The target is a DUF1993 domain-containing protein from Pseudomonadota.

Target sequence: MTMSKIARRGIDQMLNALEGVLDKGEKYAKENDIDAAVVTNWRLAPDMLPLTSQVQIASEIAARGLARLARGDIPSFDDLEPSFDAYRARIADVRKIMDGLPADAIDADPDDMVDVPMGDREMTLPRIIFLQNFVLPNVYFHVTAAYLILRNIGVPLGKRDFMAMPN

Starting minibinder: DDDFDDDDDRRRKKKKEGQEDYVKNQLKVVKKRLKKLLKALKKSDSGGGSKKESPKIRRLIRLTRRYIRNLRWQLRAAKKR

All structures and effects on binding here are computed judgments of a modelled interface, not measurements.

## Trial 1: Y67E

Tyr67, on the binder's second helix, lay against the target's Val38, Asn41 and Trp42 and hydrogen-bonded to Asn41 and the Ala37 backbone. Replacing it with glutamate was predicted to impair binding. The variant could not be placed reliably, probably because a charge suits this largely nonpolar patch poorly.

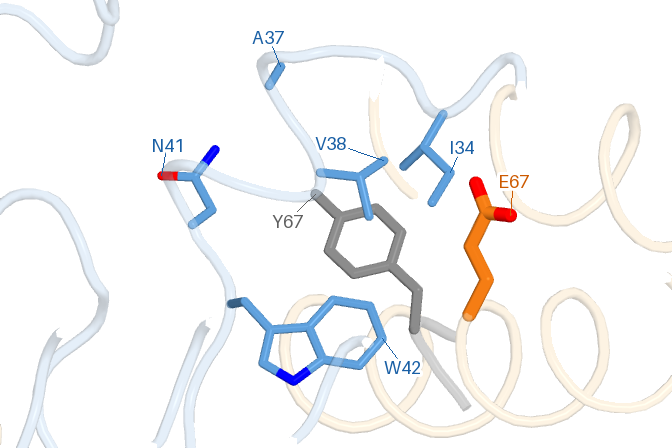
Y67E near target Val38, Asn41 and Trp42, with the old side chain gray, the new one orange and target residues blue. Here and below, any dashes link polar atoms that lie close in one sampled model; a bond that most other predictions lack is treated as absent in the text.

## Trial 2: N70E

One turn along, the binder's Asn70 hydrogen-bonded to the backbone of target Arg43. Glutamate here came out far behind in the prediction. No dependable pose emerged; a charge this close to the target's backbone may be costly to shield from water.

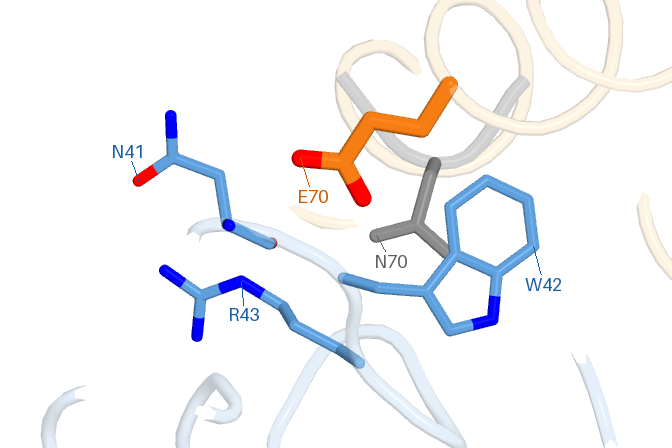
N70E beside target Asn41, Trp42 and Arg43.

## Trial 3: L63R

Leu63 of the binder rested on the target's Ile34 and Trp42. Arginine in its place was computed to be highly unfavorable. The binding mode became uncertain, plausibly because a long, charged side chain fits badly between hydrophobic neighbors.

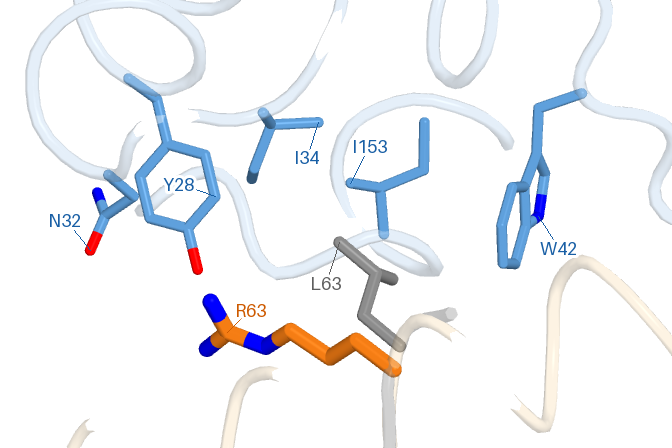
L63R, overlaid on the earlier pose, near target Ile34, Trp42 and Ile153.

## Trial 4: R59G+L60V+L63F

Along with Leu63, this trial changed the binder's Arg59, which grazed target Asn32, and Leu60, which brushed Asn32, Asp33 and Ile34. The variant underperformed in silico and had no trustworthy pose. Glycine can loosen a helix and phenylalanine might crowd the site, but neither was tested alone.

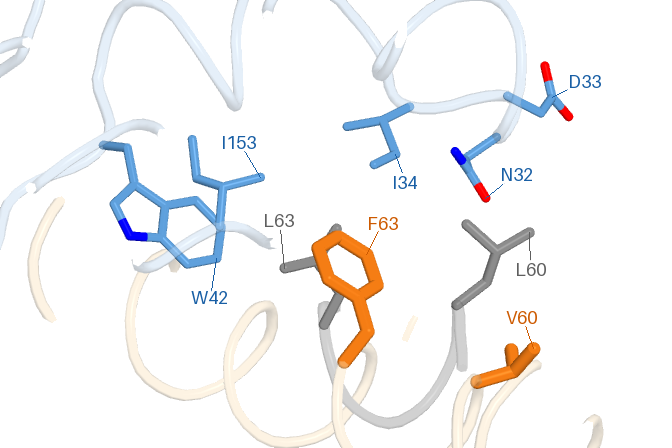
L63F and L60V near target Asn32, Ile34 and Trp42.

## Trial 5: Y67Q

Glutamine replaced the binder's Tyr67, removing the ring that covered target Val38 and Trp42. This was predicted to be very harmful, and the complex could not be modelled with confidence. Since glutamine is neutral and can hydrogen-bond, the position probably needs nonpolar surface more than a polar group.

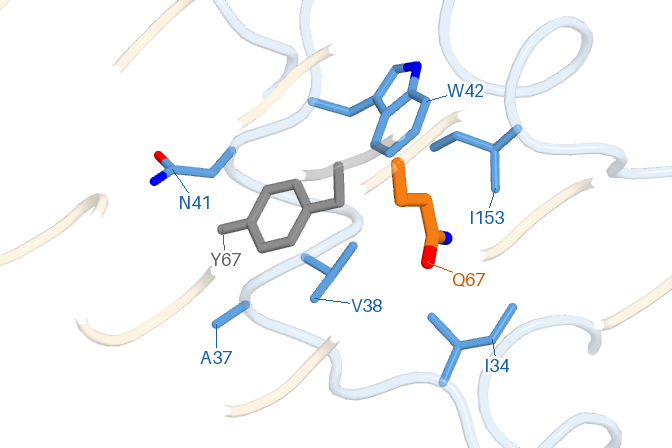
Y67Q among target Val38, Asn41 and Trp42.

## Trial 6: D1N+D3Y+R33H+Q74D

In the binder's N-terminal loop, Asp1 skimmed target Pro117, and Asp3 formed salt bridges with Arg64 and Arg68. On its helices, Arg33 hydrogen-bonded to the backbone of target Asp33, and Gln74 to target Arg43. The four replacements together fell far behind in the prediction. With no credible pose and several polar links altered at once, the cause remained open.

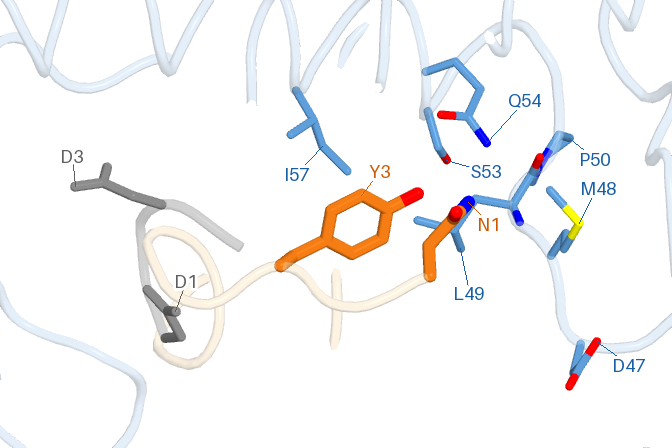
D3Y and D1N, overlaid on the earlier pose, near target Leu49, Gln54 and Ile57.

## Trial 7: F4Y+R59W+W73F

The binder's Phe4 sat on target Met118 and Phe134, Arg59 just reached Asn32, and Trp73 covered Ala45 and Pro46. This aromatic trio of replacements was predicted to impair binding severely. No convincing complex formed, so contacts could not explain the result.

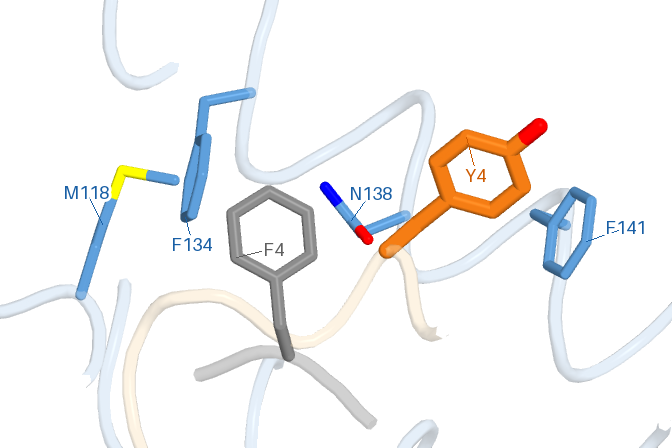
F4Y, overlaid on the earlier pose, near target Met118 and Phe134.

## Trial 8: K56R+N70L+A77Y

On the binder's second helix, Lys56 formed a salt bridge with target Asp33, Asn70 bonded to the Arg43 backbone, and Ala77 had no lasting partner. The variant outperformed the starting binder in silico and became the working design.

Leu70 now nestled against target Trp42 and Arg43, Tyr77 reached Asp47, and Gln74 gained contact with Pro46. Arg56 only grazed Asn32 and Asp33, while the binder's Tyr22 and Gln74 lost hydrogen bonds to Asn41 and Arg43, respectively. Added packing may have outweighed the lost polar links, though no single replacement could take the credit.

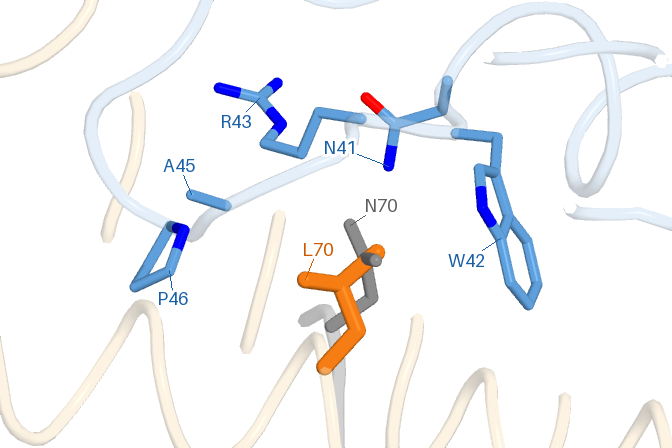
N70L beside target Trp42 and Arg43.

## Trial 9: R12D+Q19E+L63I+Q74E

The binder's Arg12 and Gln19 lightly touched target Leu49 and Arg43, respectively. Its Leu63 contacted Ile34, Trp42 and Ile153, and its Gln74 lay on Arg43 and Pro46. The combination was computed to be unfavorable.

Glu74 gained a salt bridge to target Arg43, but Ile63 kept only Ile34, and Asp12 and Glu19 had no steady partners. The new charge pair perhaps could not repay the lost hydrophobic contact.

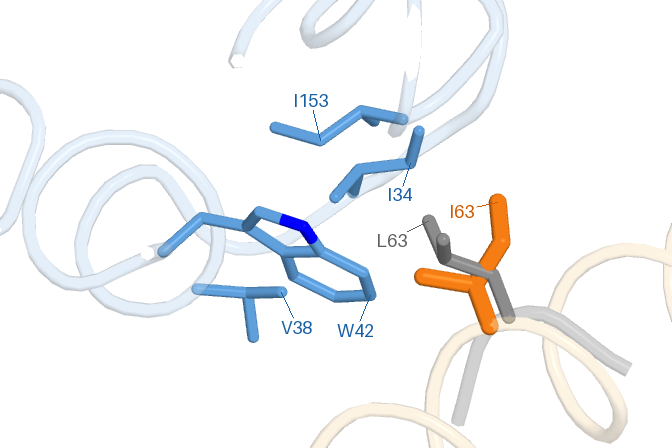
L63I near target Ile34, Trp42 and Ile153.

## Trial 10: D7N+R11E+R72Q

The binder's Asp7 touched target Met48 and hydrogen-bonded to Gln54 and the Leu49 backbone. Arg11 leaned on target Ile57, while Arg72 had no regular contact. These replacements were predicted to be harmless but no help, and were not kept. Asn7 and Glu11 made only glancing contacts and Gln72 none, suggesting that the old loop interactions contributed little.

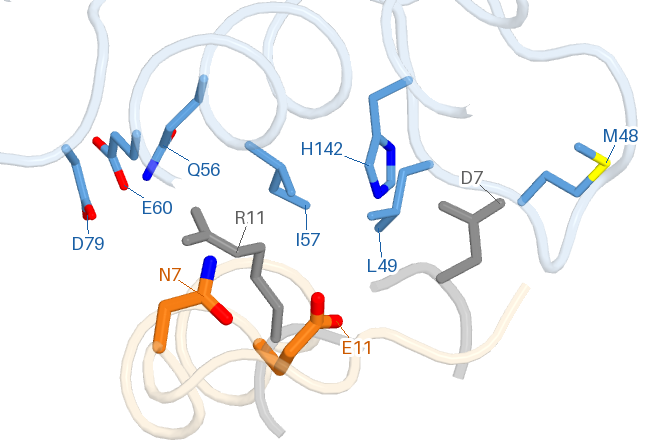
R11E and D7N near target Met48, Leu49 and Ile57.

## Trial 11: F4N

In the working design, the binder's Phe4 rested on target Met118. Asparagine there left predicted binding about the same and was not adopted. The pose shifted and Asn4 found no stable partner, so this hydrophobic contact appeared dispensable.

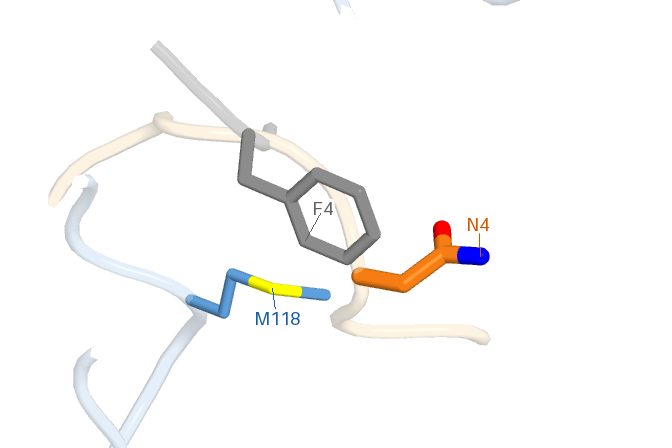
F4N near target Met118, with the old binder overlaid on the new pose.

## Trial 12: Y67L

The binder's Tyr67 still lay on target Val38 and Trp42 and hydrogen-bonded to Asn41. Leucine was predicted to improve binding, and this variant became the working design.

The binder settled differently, with Leu67 against target Trp42 and Ile153. Its Leu63 left both of those residues and Arg66 left Trp42, while on the first helix Gln19 met target Pro46 and Asp47, and Tyr22 met Arg43. Set beside glutamate and glutamine, leucine suggested that position 67 needs hydrophobicity but can do without a ring or hydroxyl.

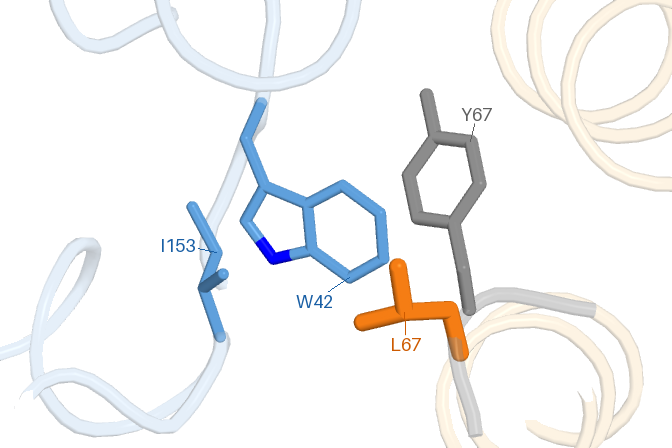
Y67L against target Trp42 and Ile153, with the old binder overlaid on the new pose.

## Trial 13: R33V

Arg33, on the binder's first helix, lay along target Asp33 and hydrogen-bonded to its backbone. Valine came out far behind in the prediction. It touched target Asp35 instead, and the pose moved, costing the binder's Gln19 and Tyr22 their recent contacts despite new ones from Gln26 and Leu60. Arginine's reach and charge probably help hold the helix against this acidic loop.

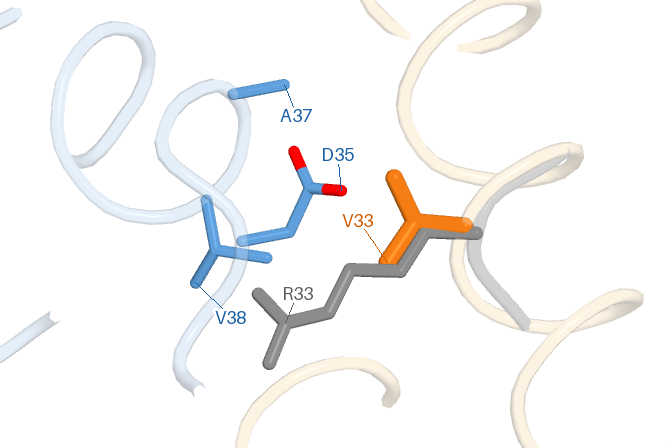
R33V near target Asp35 and Val38, with the old binder overlaid on the new pose.

## Trial 14: F4M+R10K+R33A+L71I

Besides Arg33 at target Asp33, this trial changed the binder's Phe4, which lay on Met118 and Phe134, Leu71, which lay on Trp42, and the unengaged Arg10. The set underperformed in silico.

Met4 kept target Met118 and gained a backbone hydrogen bond to Asn138, and Ile71 kept Trp42, but Ala33 only skimmed Asp35 and Val38. The pose shifted and the same Gln19 and Tyr22 contacts vanished, making the loss of arginine at 33 a likely contributor.

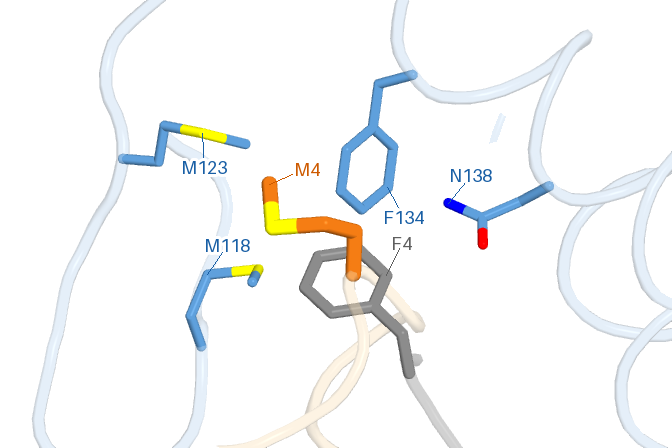
F4M near target Met118, Phe134 and Asn138.

## Trial 15: K15R+L67E+A78E+R81N

The binder's Leu67 contacted target Trp42 and Ile153, Ala78 touched Pro46, and Arg81 formed a salt bridge with Asp47; Lys15 had no consistent partner. Replacing all four was computed to be strongly unfavorable and left no reliable pose. Glutamate at 67 was a natural suspect after trial 1, though the other changes may have contributed.

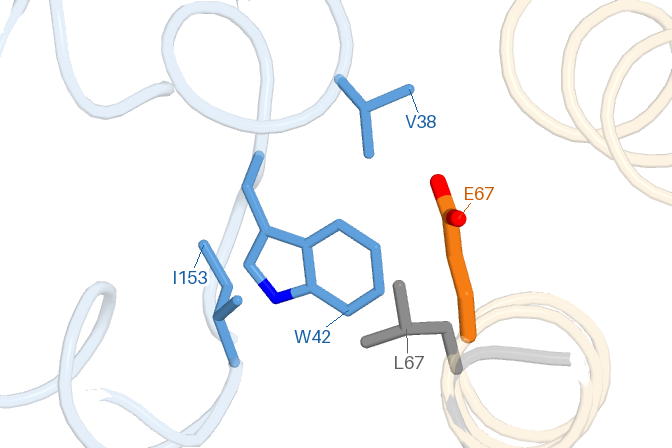
L67E, overlaid on the earlier pose, near target Val38, Trp42 and Ile153.

## Trial 16: D5Y+D6E+D7N+L63I

In the binder's loop, Asp5 brushed target Ile57, while Asp6 and Asp7 had no steady partners. Leu63 now lay against target Tyr28, Asn32 and Ile34. The variant came out ahead in the prediction and became the working design.

Tyr5 lightly touched target Met118, Phe134 and Asn138, Glu6 and Asn7 stayed free, and Ile63 kept only Asn32. These contacts did not explain the gain. L63I had also been part of the setback in trial 9, so its own effect remained unclear.

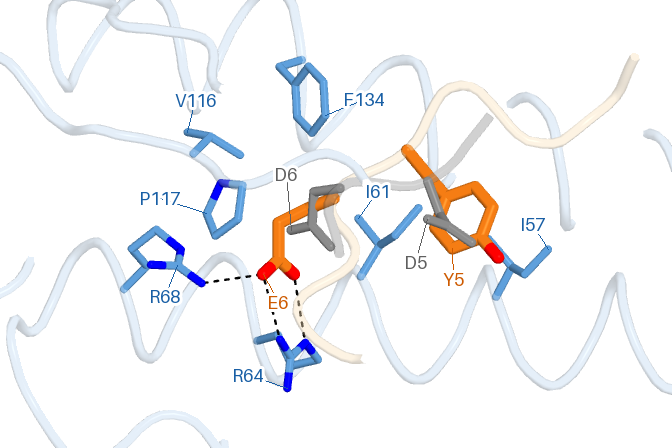
D6E and D5Y near target Ile57, Ile61 and Phe134.

## Trial 17: D2S+R12L+P55D

None of the binder's Asp2, Arg12 or Pro55 held a steady target contact. Their replacement was predicted to be neutral and was not carried forward. Leu12 settled on target Asp47, Met48 and Leu49, Ser2 grazed Pro117 and Gly119, and Asp55 stayed free. Extra contact from the probably flexible loop apparently counted for little.

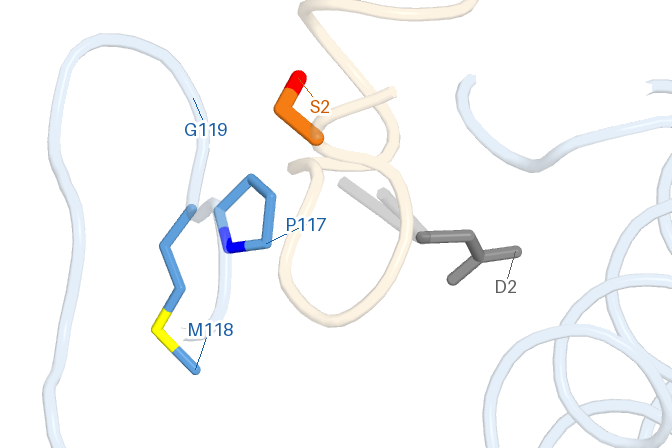
D2S near target Pro117, Met118 and Gly119, with the old binder overlaid on the new pose.

## What the target wants

The best design came from trial 16 and carried D5Y+D6E+D7N+K56R+L63I+Y67L+N70L+A77Y. It far outperformed the starting binder in silico, with a confidently modelled interface.

Final sequence: DDDFYENDDRRRKKKKEGQEDYVKNQLKVVKKRLKKLLKALKKSDSGGGSKKESPRIRRLIRITRRLIRLLRWQLRYAKKR

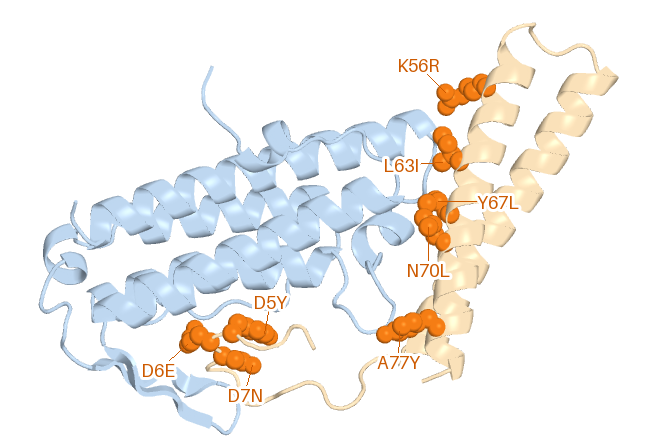
The final complex, with the target pale blue, the binder pale orange and side chains that differ from the start as orange spheres.

The predictions favor a hydrophobic helix face over the target's Trp42, supplied by binder Leu67, Leu70 and Leu71, with Leu67 also reaching target Ile34 and Ile153. On one side, binder Gln74, Tyr77 and Ala78 cover target Pro46. On the other, binder Leu60 and Ile63 rest on target Asn32, and Arg66 hydrogen-bonds to the backbone of Asn152 and Ile153.

On the first helix, they favor arginine at 33, which ends in a salt bridge with target Asp33. Binder Tyr22 and Gln26 bond to the target backbone at Arg43 and Val38, respectively, while Gln19 covers Pro46 and Asp47, and Val29 and Val30 cover Val38. Most of these supporting residues were never varied alone. The N-terminal loop appears more tolerant, even at Phe4.

The changes to avoid, by these predictions, are glutamate or glutamine at 67, glutamate at 70, arginine at 63, and a short nonpolar side chain at 33.